An aspartate flanked by a proline and an isoleucine marked the site studied on 5-carboxymethyl-2-hydroxymuconate isomerase from Roseobacteraceae. It lay in an acidic loop, on a surface shared with a glycine-rich loop, a histidine-bearing loop and the start of a helix. All structures and changes in binding described here came from computation, and none from experiment.

Target sequence: MPHVVIEYAEAHLGEPAITALMQAAYEVCATSGVMQPEDVKVRAIPLRHLLLQGGAESFVHITLSLLAGRTPEQKEGHAIALRTRLTADFPDIDALSIDIRDMDPAAYKNAFGSGERGDRVLV

Starting minibinder, 91 residues: MSLGEFEHPLAALKAARMQAHRYIERGELEEAKKLLREFLKSEPEIRSKLRSMLANPAEMRQAGLPEEETERRFRRSLARVHELAREVLAQ

Folding the sequences together gives this model.
């Protein structure tokens, strides 16, 4: 059950930009082959307070959390795909980073049950 | 750094701004000045690339940002580079 959380500098990414960024992140996830498109949840969190170095002001950090089971190579490849797409679409973001985290099946539950395919198994 | 090699005008502005800040942080004022003078010489070409890009509907349909947002971001980023140039070159 992938969760895509986008933290971004509110002062430097207006509504059209963050809307396009959320859609781009979704598209990379949906075409990845390592998660089900219908399970991907995207949300964006505006940040009003940032302290960055080197004159950087615009900021995007994506945390993708998904159930454990992908290889390190799969996660690295997907993080690179996200970075590639977002740098192409938003070449002026000063600080862009992606982090992919495993969720423990014993600790992650949703309304349809546990596991990577819980909602499909229990429906 | 050759700013004319950037295909996207926004990327060219980011490169100029970030590299100038890097030189300043390292205390390399003369390199920052050289970079910013080169930017000012290249600015007309960068503006021309923006106009060409915005006038091409196929390129805008392929881009992730709308035309208006692209122009707004360009103006803001350009103002930041000009401010930096004025500050640095006065030293």
């Amino acid at each position: 059950m992938p969760h895509v959380v986008i933290e971004y500098a509110e002062a430097h990414l207006g509504e059209p930009a963050i809307t396009a960024l959320m859609q781009a992140a979704y598209e990379v996830c949906a075409t990845s082959g390592v998660m089900q498109p219908e399970d991907v949840k995207v949300r964006a969190i505006p940040l009003r307070h940032l302290l960055l170095q080197g004159g950087a002001e615009s900021f995007v950090h994506i945390t993708l959390s998904l159930l454990a089971g992908r290889t390190p190579e799969q996660k690295e490849g997907h993080a690179i795909a996200l970075r590639t797409r977002l740098t192409a679409d938003f070449p002026d973001i000063d600080a862009l980073s992606i982090d992919i985290r495993d969720m423990d099946p014993a600790a992650y539950k949703n309304a349809f049950g546990s596991g990577e395919r819980g909602d499909r198994v229990l429906v | 750094m050759s700013l004319g090699e950037f295909e996207h005008p926004l990327a060219a502005l980011k490169a100029a701004r970030m590299q100038a800040h890097r030189y300043i942080e390292r205390g390399e004022l003369e390199e920052a000045k050289k970079l910013l003078r080169e930017f000012l010489k290249s600015e007309p070409e960068i503006r021309s690339k923006l106009r060409s890009m915005l006038a091409n509907p196929a390129e805008m349909r392929q881009a992730g940002l709308p035309e208006e947002e692209t122009e707004r971001r360009f103006r803001r980023s350009l103002a930041r580079v000009h401010e930096l140039a004025r500050e640095v070159l006065a030293q």

Each trial introduced mutations into the best design so far, called the baseline, and was compared with it. The first baseline was the starting design, which could not be placed on the target with confidence.

Trial 1 combined G64P in a binder loop with R73H in helix 4 and was predicted to strengthen binding. A defined complex emerged, in which P64 rested against target D89 and F90, while H73 lay against target D92 and hydrogen-bonded to it. Proline may have stiffened the loop while offering a nonpolar surface to the phenylalanine, and histidine can donate a hydrogen bond to a carboxylate. Their contributions were not separated, and both were carried forward.

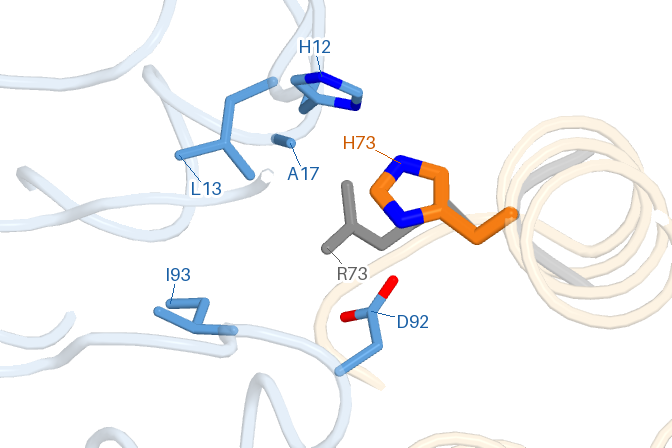
R73H near target H12, A17 and D92, with the old side chain in gray, the new one in orange and target residues in blue. In every panel, a dashed line is a polar contact in that particular model; the text goes by what most predictions agree on, which may be fewer bonds.

In trial 2, L54F in helix 2 and E59A in helix 3 raised predicted affinity. Neither position made a lasting contact with the target before or after mutation. Elsewhere, binder R17 gained a hydrogen bond to the backbone of target G55, which suggested an indirect effect on how helix 1 was seated. Both mutations entered the baseline.

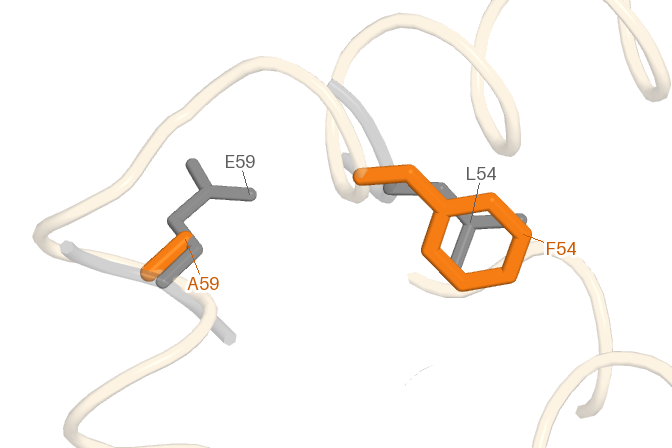
L54F and E59A, with no target residue near enough to be drawn.

Trial 3 introduced H8Y in a loop and L10M, R17K and M18L in helix 1, and came out far behind in the prediction. In the baseline, binder H8 touched target P91, L10 touched D92, and M18 lay across G55, A56 and D94. Binder R17 linked the target G55 backbone to a salt bridge with D94. The variant had no reliable placement. Lysine might span those partners less well than arginine, but any of the four mutations could have contributed, and the set was discarded.

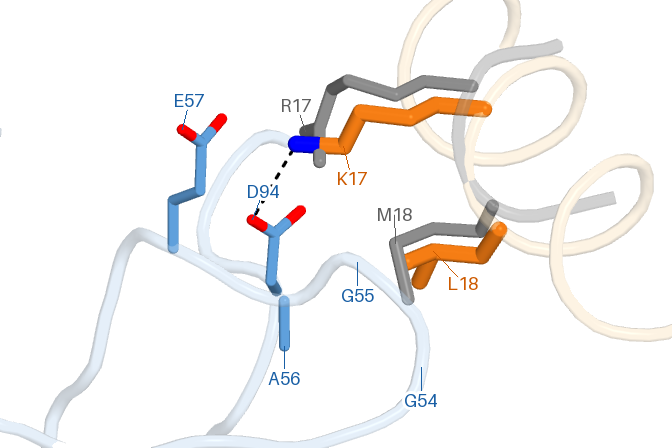
M18L and R17K beside target G54 to E57 and D94.

The pair in trial 4, M18L in helix 1 and R72I in helix 4, was predicted to be advantageous. L18 kept the methionine's contact with target D94 but gave up G55 and A56, and position 72 had no persistent partner in either form. Binder K14 also acquired a hydrogen bond to the backbone of target P91. The shorter leucine may have let helix 1 settle toward that loop, although an indirect effect of I72 was also possible. Both were kept.

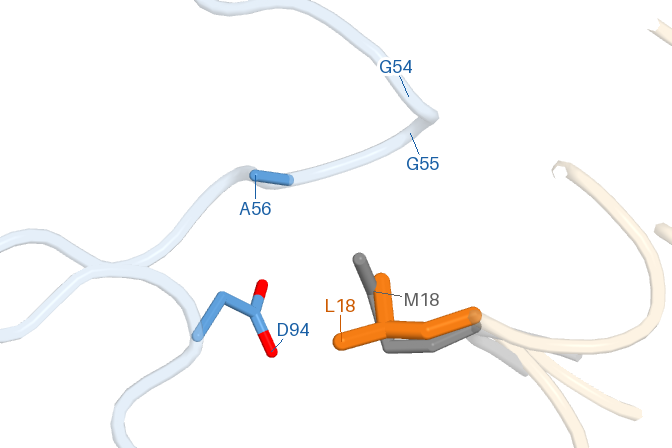
M18L with target G54, G55, A56 and D94.

With R17E in helix 1 and E69K in helix 4, predicted affinity fell sharply in trial 5. Binder R17 had engaged target G55 and D94, and E69 had leaned on target P16; after the charge reversals, the binding mode was uncertain. Glutamate at 17 would be expected to repel D94 and could not donate the arginine's hydrogen bond, though E69K was not tested separately. The baseline was unchanged.

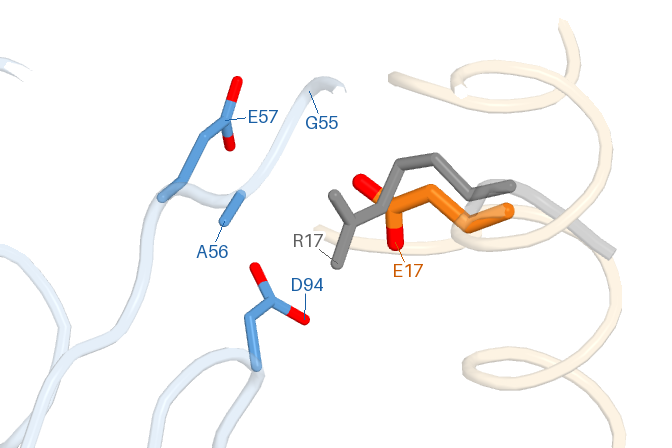
R17E laid onto the earlier design's pose, near target G55, E57 and D94.

Trial 6 made R17F in helix 1 and R80F in helix 4, which were predicted to weaken binding greatly. The arginines had formed salt bridges, R17 with target D94 and R80 with target E57. Phenylalanine supplies neither charge nor a hydrogen-bond donor, a plausible reason why no dependable complex was obtained on this acidic surface. Neither mutation was retained.

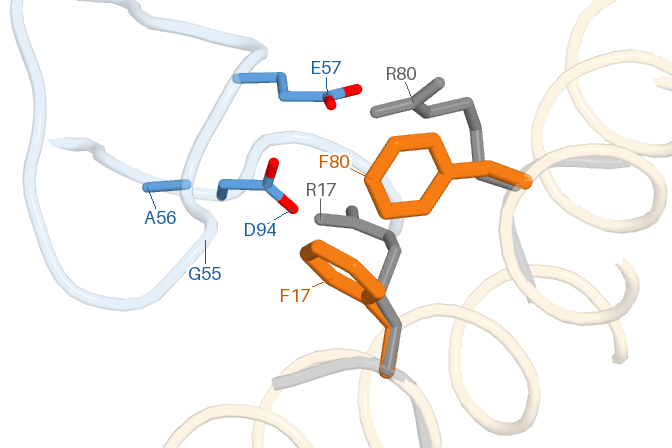
R17F and R80F overlaid on the earlier design's pose, with target G55, E57 and D94.

L65M in a loop and R80H in helix 4, tested in trial 7, were predicted to be severely damaging. Binder L65 had covered target P16 and A17, and R80 had paired with target E57, but the variant could not be positioned reliably. Histidine is shorter than arginine and mostly uncharged, so it probably could not sustain the salt bridge. The more flexible methionine may also have fitted the small nonpolar patch less well. The pair was dropped.

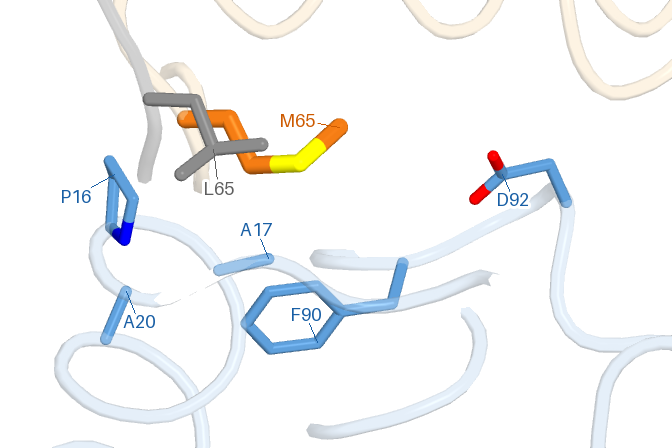
L65M laid onto the earlier design's pose, among target P16, A17, A20 and F90.

Trial 8 paired A11E in helix 1 with H73D in helix 4, and predicted affinity fell steeply. Binder A11 had only grazed target P91, whereas H73 had hydrogen-bonded to target D92. No clear binding mode remained. Both mutations brought negative charge toward an already acidic loop, and D73 replaced a potential donor with a carboxylate, making repulsion a likely explanation. The baseline stood.

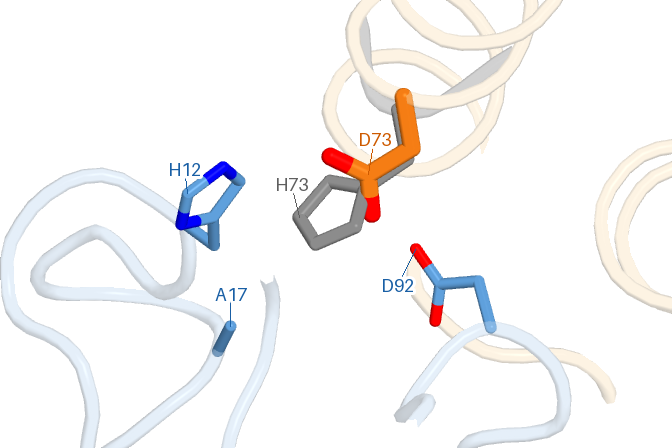
H73D superimposed on the earlier design's pose, with target H12, A17 and D92.

In trial 9, K14V in helix 1 and the loop reversion P64G came out far behind in the prediction. V14 still touched target D92 but lacked the lysine's hydrogen bonds to the backbone of P91 and I93. G64 merely brushed target A20 and D89, where proline had sat against D89 and F90. Binder L65 also lost target P16, and R76 lost its hydrogen bond and packing with target H12. The interface thus appeared to loosen beyond the mutated positions, and neither mutation was kept.

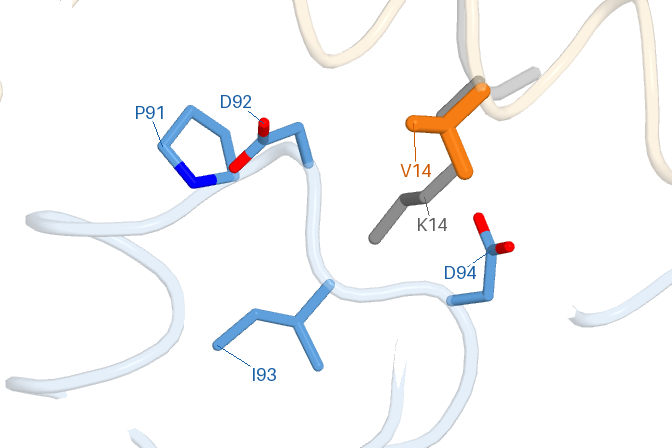
K14V beside target P91, D92, I93 and D94.

Trial 10 tested E25L in helix 1 with R76M in helix 4 and was predicted to weaken binding substantially. Binder E25 had hydrogen-bonded to the backbone of target G54, while R76 had lain against target H12 and bonded to its backbone. The variant's position was unresolved. Methionine could mimic the arginine's nonpolar stem but not its polar tip, which may have mattered, although the two mutations were not separated. Both were rejected.

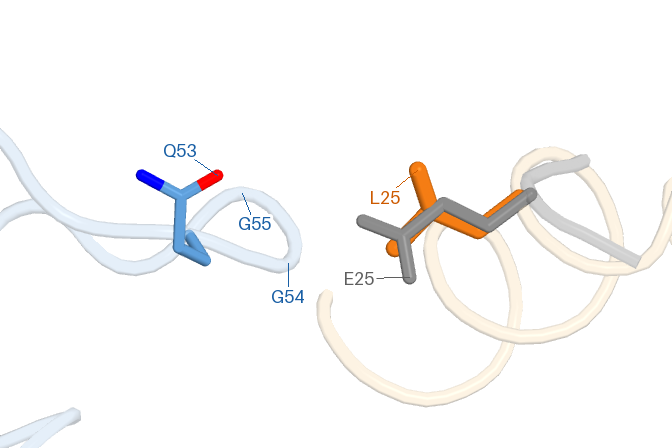
E25L laid onto the earlier design's pose, near target Q53, G54 and G55.

R17E in helix 1 and R80Y in helix 4 made up trial 11 and caused a large fall in predicted affinity. They removed the arginines that had paired with target D94 and E57, and no convincing complex was found. As in trials 5 and 6, the result was consistent with a need for positive charge opposite these carboxylates, which a tyrosine hydroxyl would not supply. The baseline was retained.

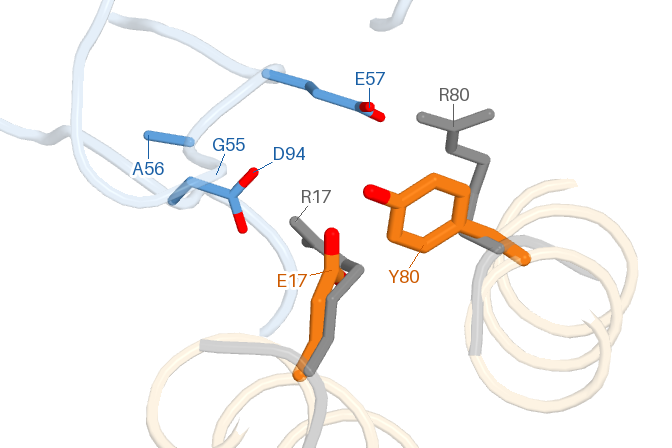
R17E and R80Y overlaid on the earlier design's pose, with target G55, A56, E57 and D94.

Trial 12, comprising L18Q in helix 1 and R76Y in helix 4, was predicted to be highly damaging. Binder L18 had rested on target D94 and R76 had engaged target H12, but the variant lacked a trustworthy placement. Glutamine made a packing position polar, and a rigid tyrosine may have been unable to reach the H12 backbone as arginine had. Neither was adopted.

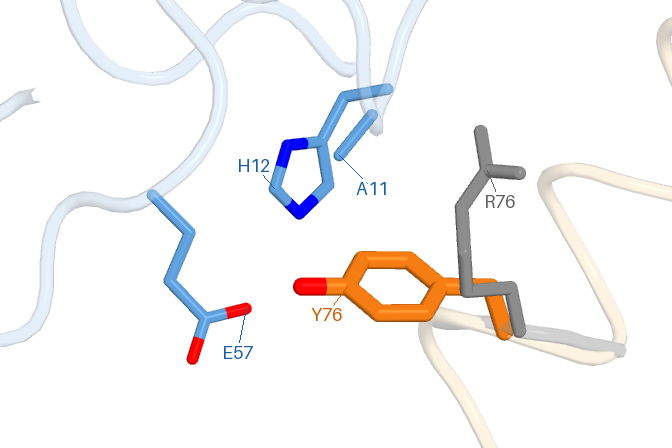
R76Y superimposed on the earlier design's pose, beside target A11, H12 and E57.

Trial 13 joined the helix 1 reversion L18M to H73S in helix 4, and the prediction put it far behind. Binder L18 had contacted target D94 and H73 had hydrogen-bonded to target D92; the variant had no well-defined binding mode. Because earlier baselines had formed a modelled complex with M18, H73S was the more likely cause, serine perhaps being too short to reach D92. The baseline kept L18 and H73.

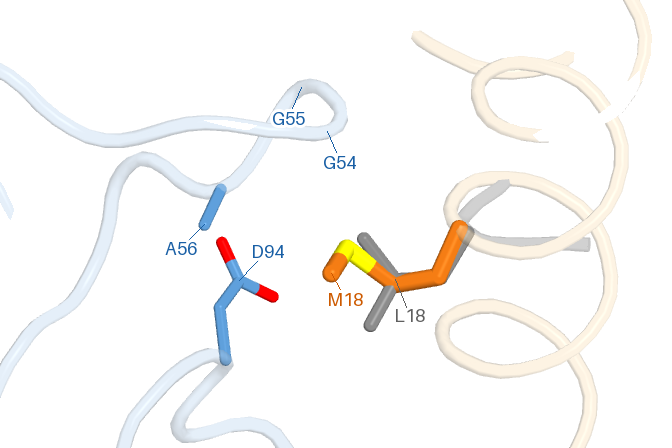
L18M near target G54, G55, A56 and D94.

Trial 14 introduced A15E and Q19G in helix 1, K41E in helix 2 and T70I in helix 4, and predicted affinity rose. None of these positions engaged the target consistently with either the old or the new residue, so the contacts did not explain the gain. All four mutations were carried forward.

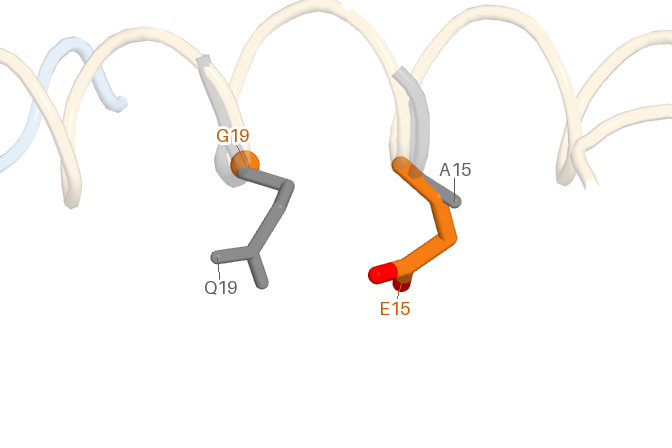
A15E and Q19G, with no target residue close enough to appear.

In trial 15, K14L and L18Y in helix 1, L65Y in a loop and R76A in helix 4 were predicted to weaken binding drastically. Binder K14 had bonded to the backbone of target P91 and I93, and R76 to that of H12, roles that leucine and alanine side chains cannot fill. The tyrosines added bulk where L18 had met target D94 and L65 had met P16 and A17. Lost hydrogen bonds, crowding or both could explain why the variant was not placed with confidence. It was set aside.

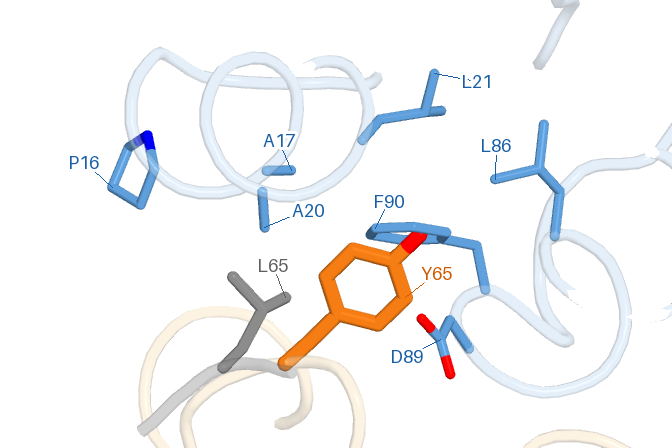
L65Y laid onto the earlier design's pose, among target P16, A17, A20, D89 and F90.

Trial 16 combined L10M, L18I and E25D in helix 1 with L65T in a loop, and predicted affinity fell a long way. In the baseline, binder L10 lay against target P91 and D92, L18 against D94, and L65 against P16 and A17, while E25 bonded to the G54 backbone. Although most of the substitutions were conservative, the complex became uncertain. The shape of one or more leucines may have mattered, since each replacement altered branching or length. The set was not retained.

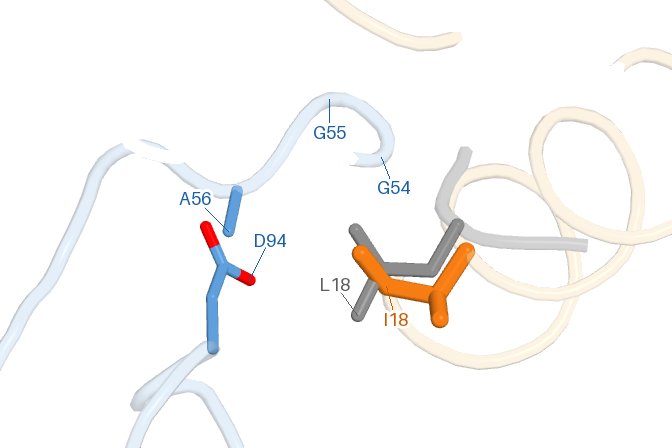
L18I with target G54, G55, A56 and D94.

Trial 17 made K14R and E25G in helix 1 with L40E and E45K in helix 2, and came out ahead in the prediction. R14 preserved the contact with target D92 and the hydrogen bond to the P91 backbone, but not that to I93. G25 gave up the bond to target G54, which therefore appeared dispensable, and positions 40 and 45 had no lasting target contact before or after. Arginine kept a positive donor at the acidic loop, but the contacts alone did not account for the gain. All four were accepted.

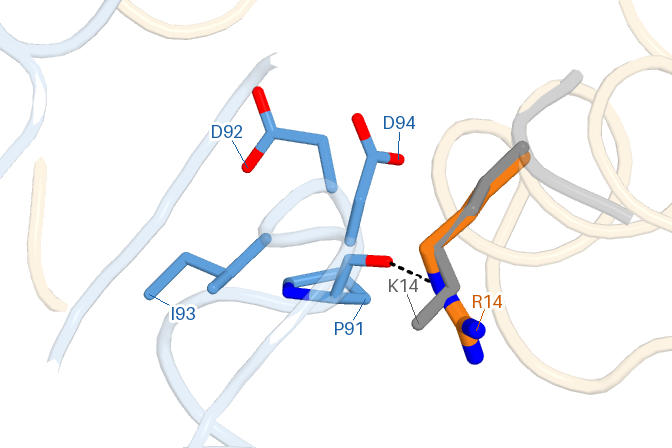
K14R beside target P91, D92, I93 and D94.

The trial 17 design was the best overall, with a confidently modelled interface and predicted binding far stronger than at the start. It carried K14R, A15E, M18L, Q19G, E25G, L40E, K41E, E45K, L54F, E59A, G64P, T70I, R72I and R73H.

Final sequence: MSLGEFEHPLAALREARLGAHRYIGRGELEEAKKLLREFEESEPKIRSKLRSMFANPAAMRQAPLPEEEIEIHFRRSLARVHELAREVLAQ

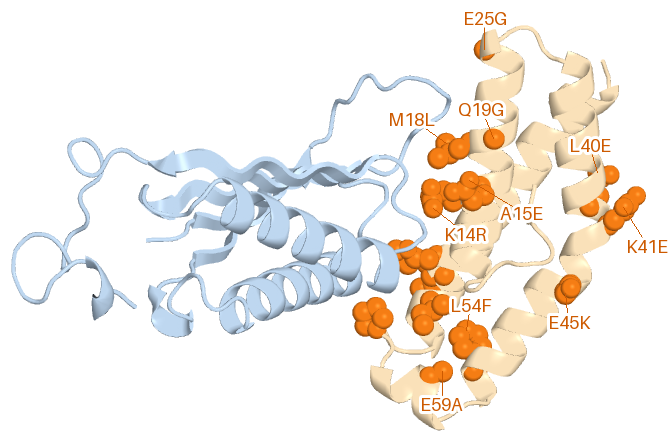
The final complex, with the target in pale blue, the binder in pale orange and side chains that differ from the start as orange spheres.

Taken together, the predictions favored a binder that met this target's carboxylates and exposed backbone with positive charge and hydrogen-bond donors. In helix 1, lysine or arginine at 14 reached the target P91 backbone, and R17 linked target G55 and D94. In helix 4, H73 bonded to target D92, R76 to the H12 backbone, and R80 paired with E57. Moderately sized side chains supplied the packing: binder H8 and L10 around target P91, L18 on D94, H21 on G54 and G55, P64 on D89 and F90, and L65 and E69 around P16.

The predictions disfavored variants that put acidic residues at binder positions 17 or 73, shortened H73, replaced the arginines at 17, 76 or 80, made position 14 nonpolar, or exchanged L10, P64 or L65. Because every trial changed several residues, these preferences were inferred from combinations. The favored designs preserved the charged and hydrogen-bonding core and accumulated most of their mutations outside the interface.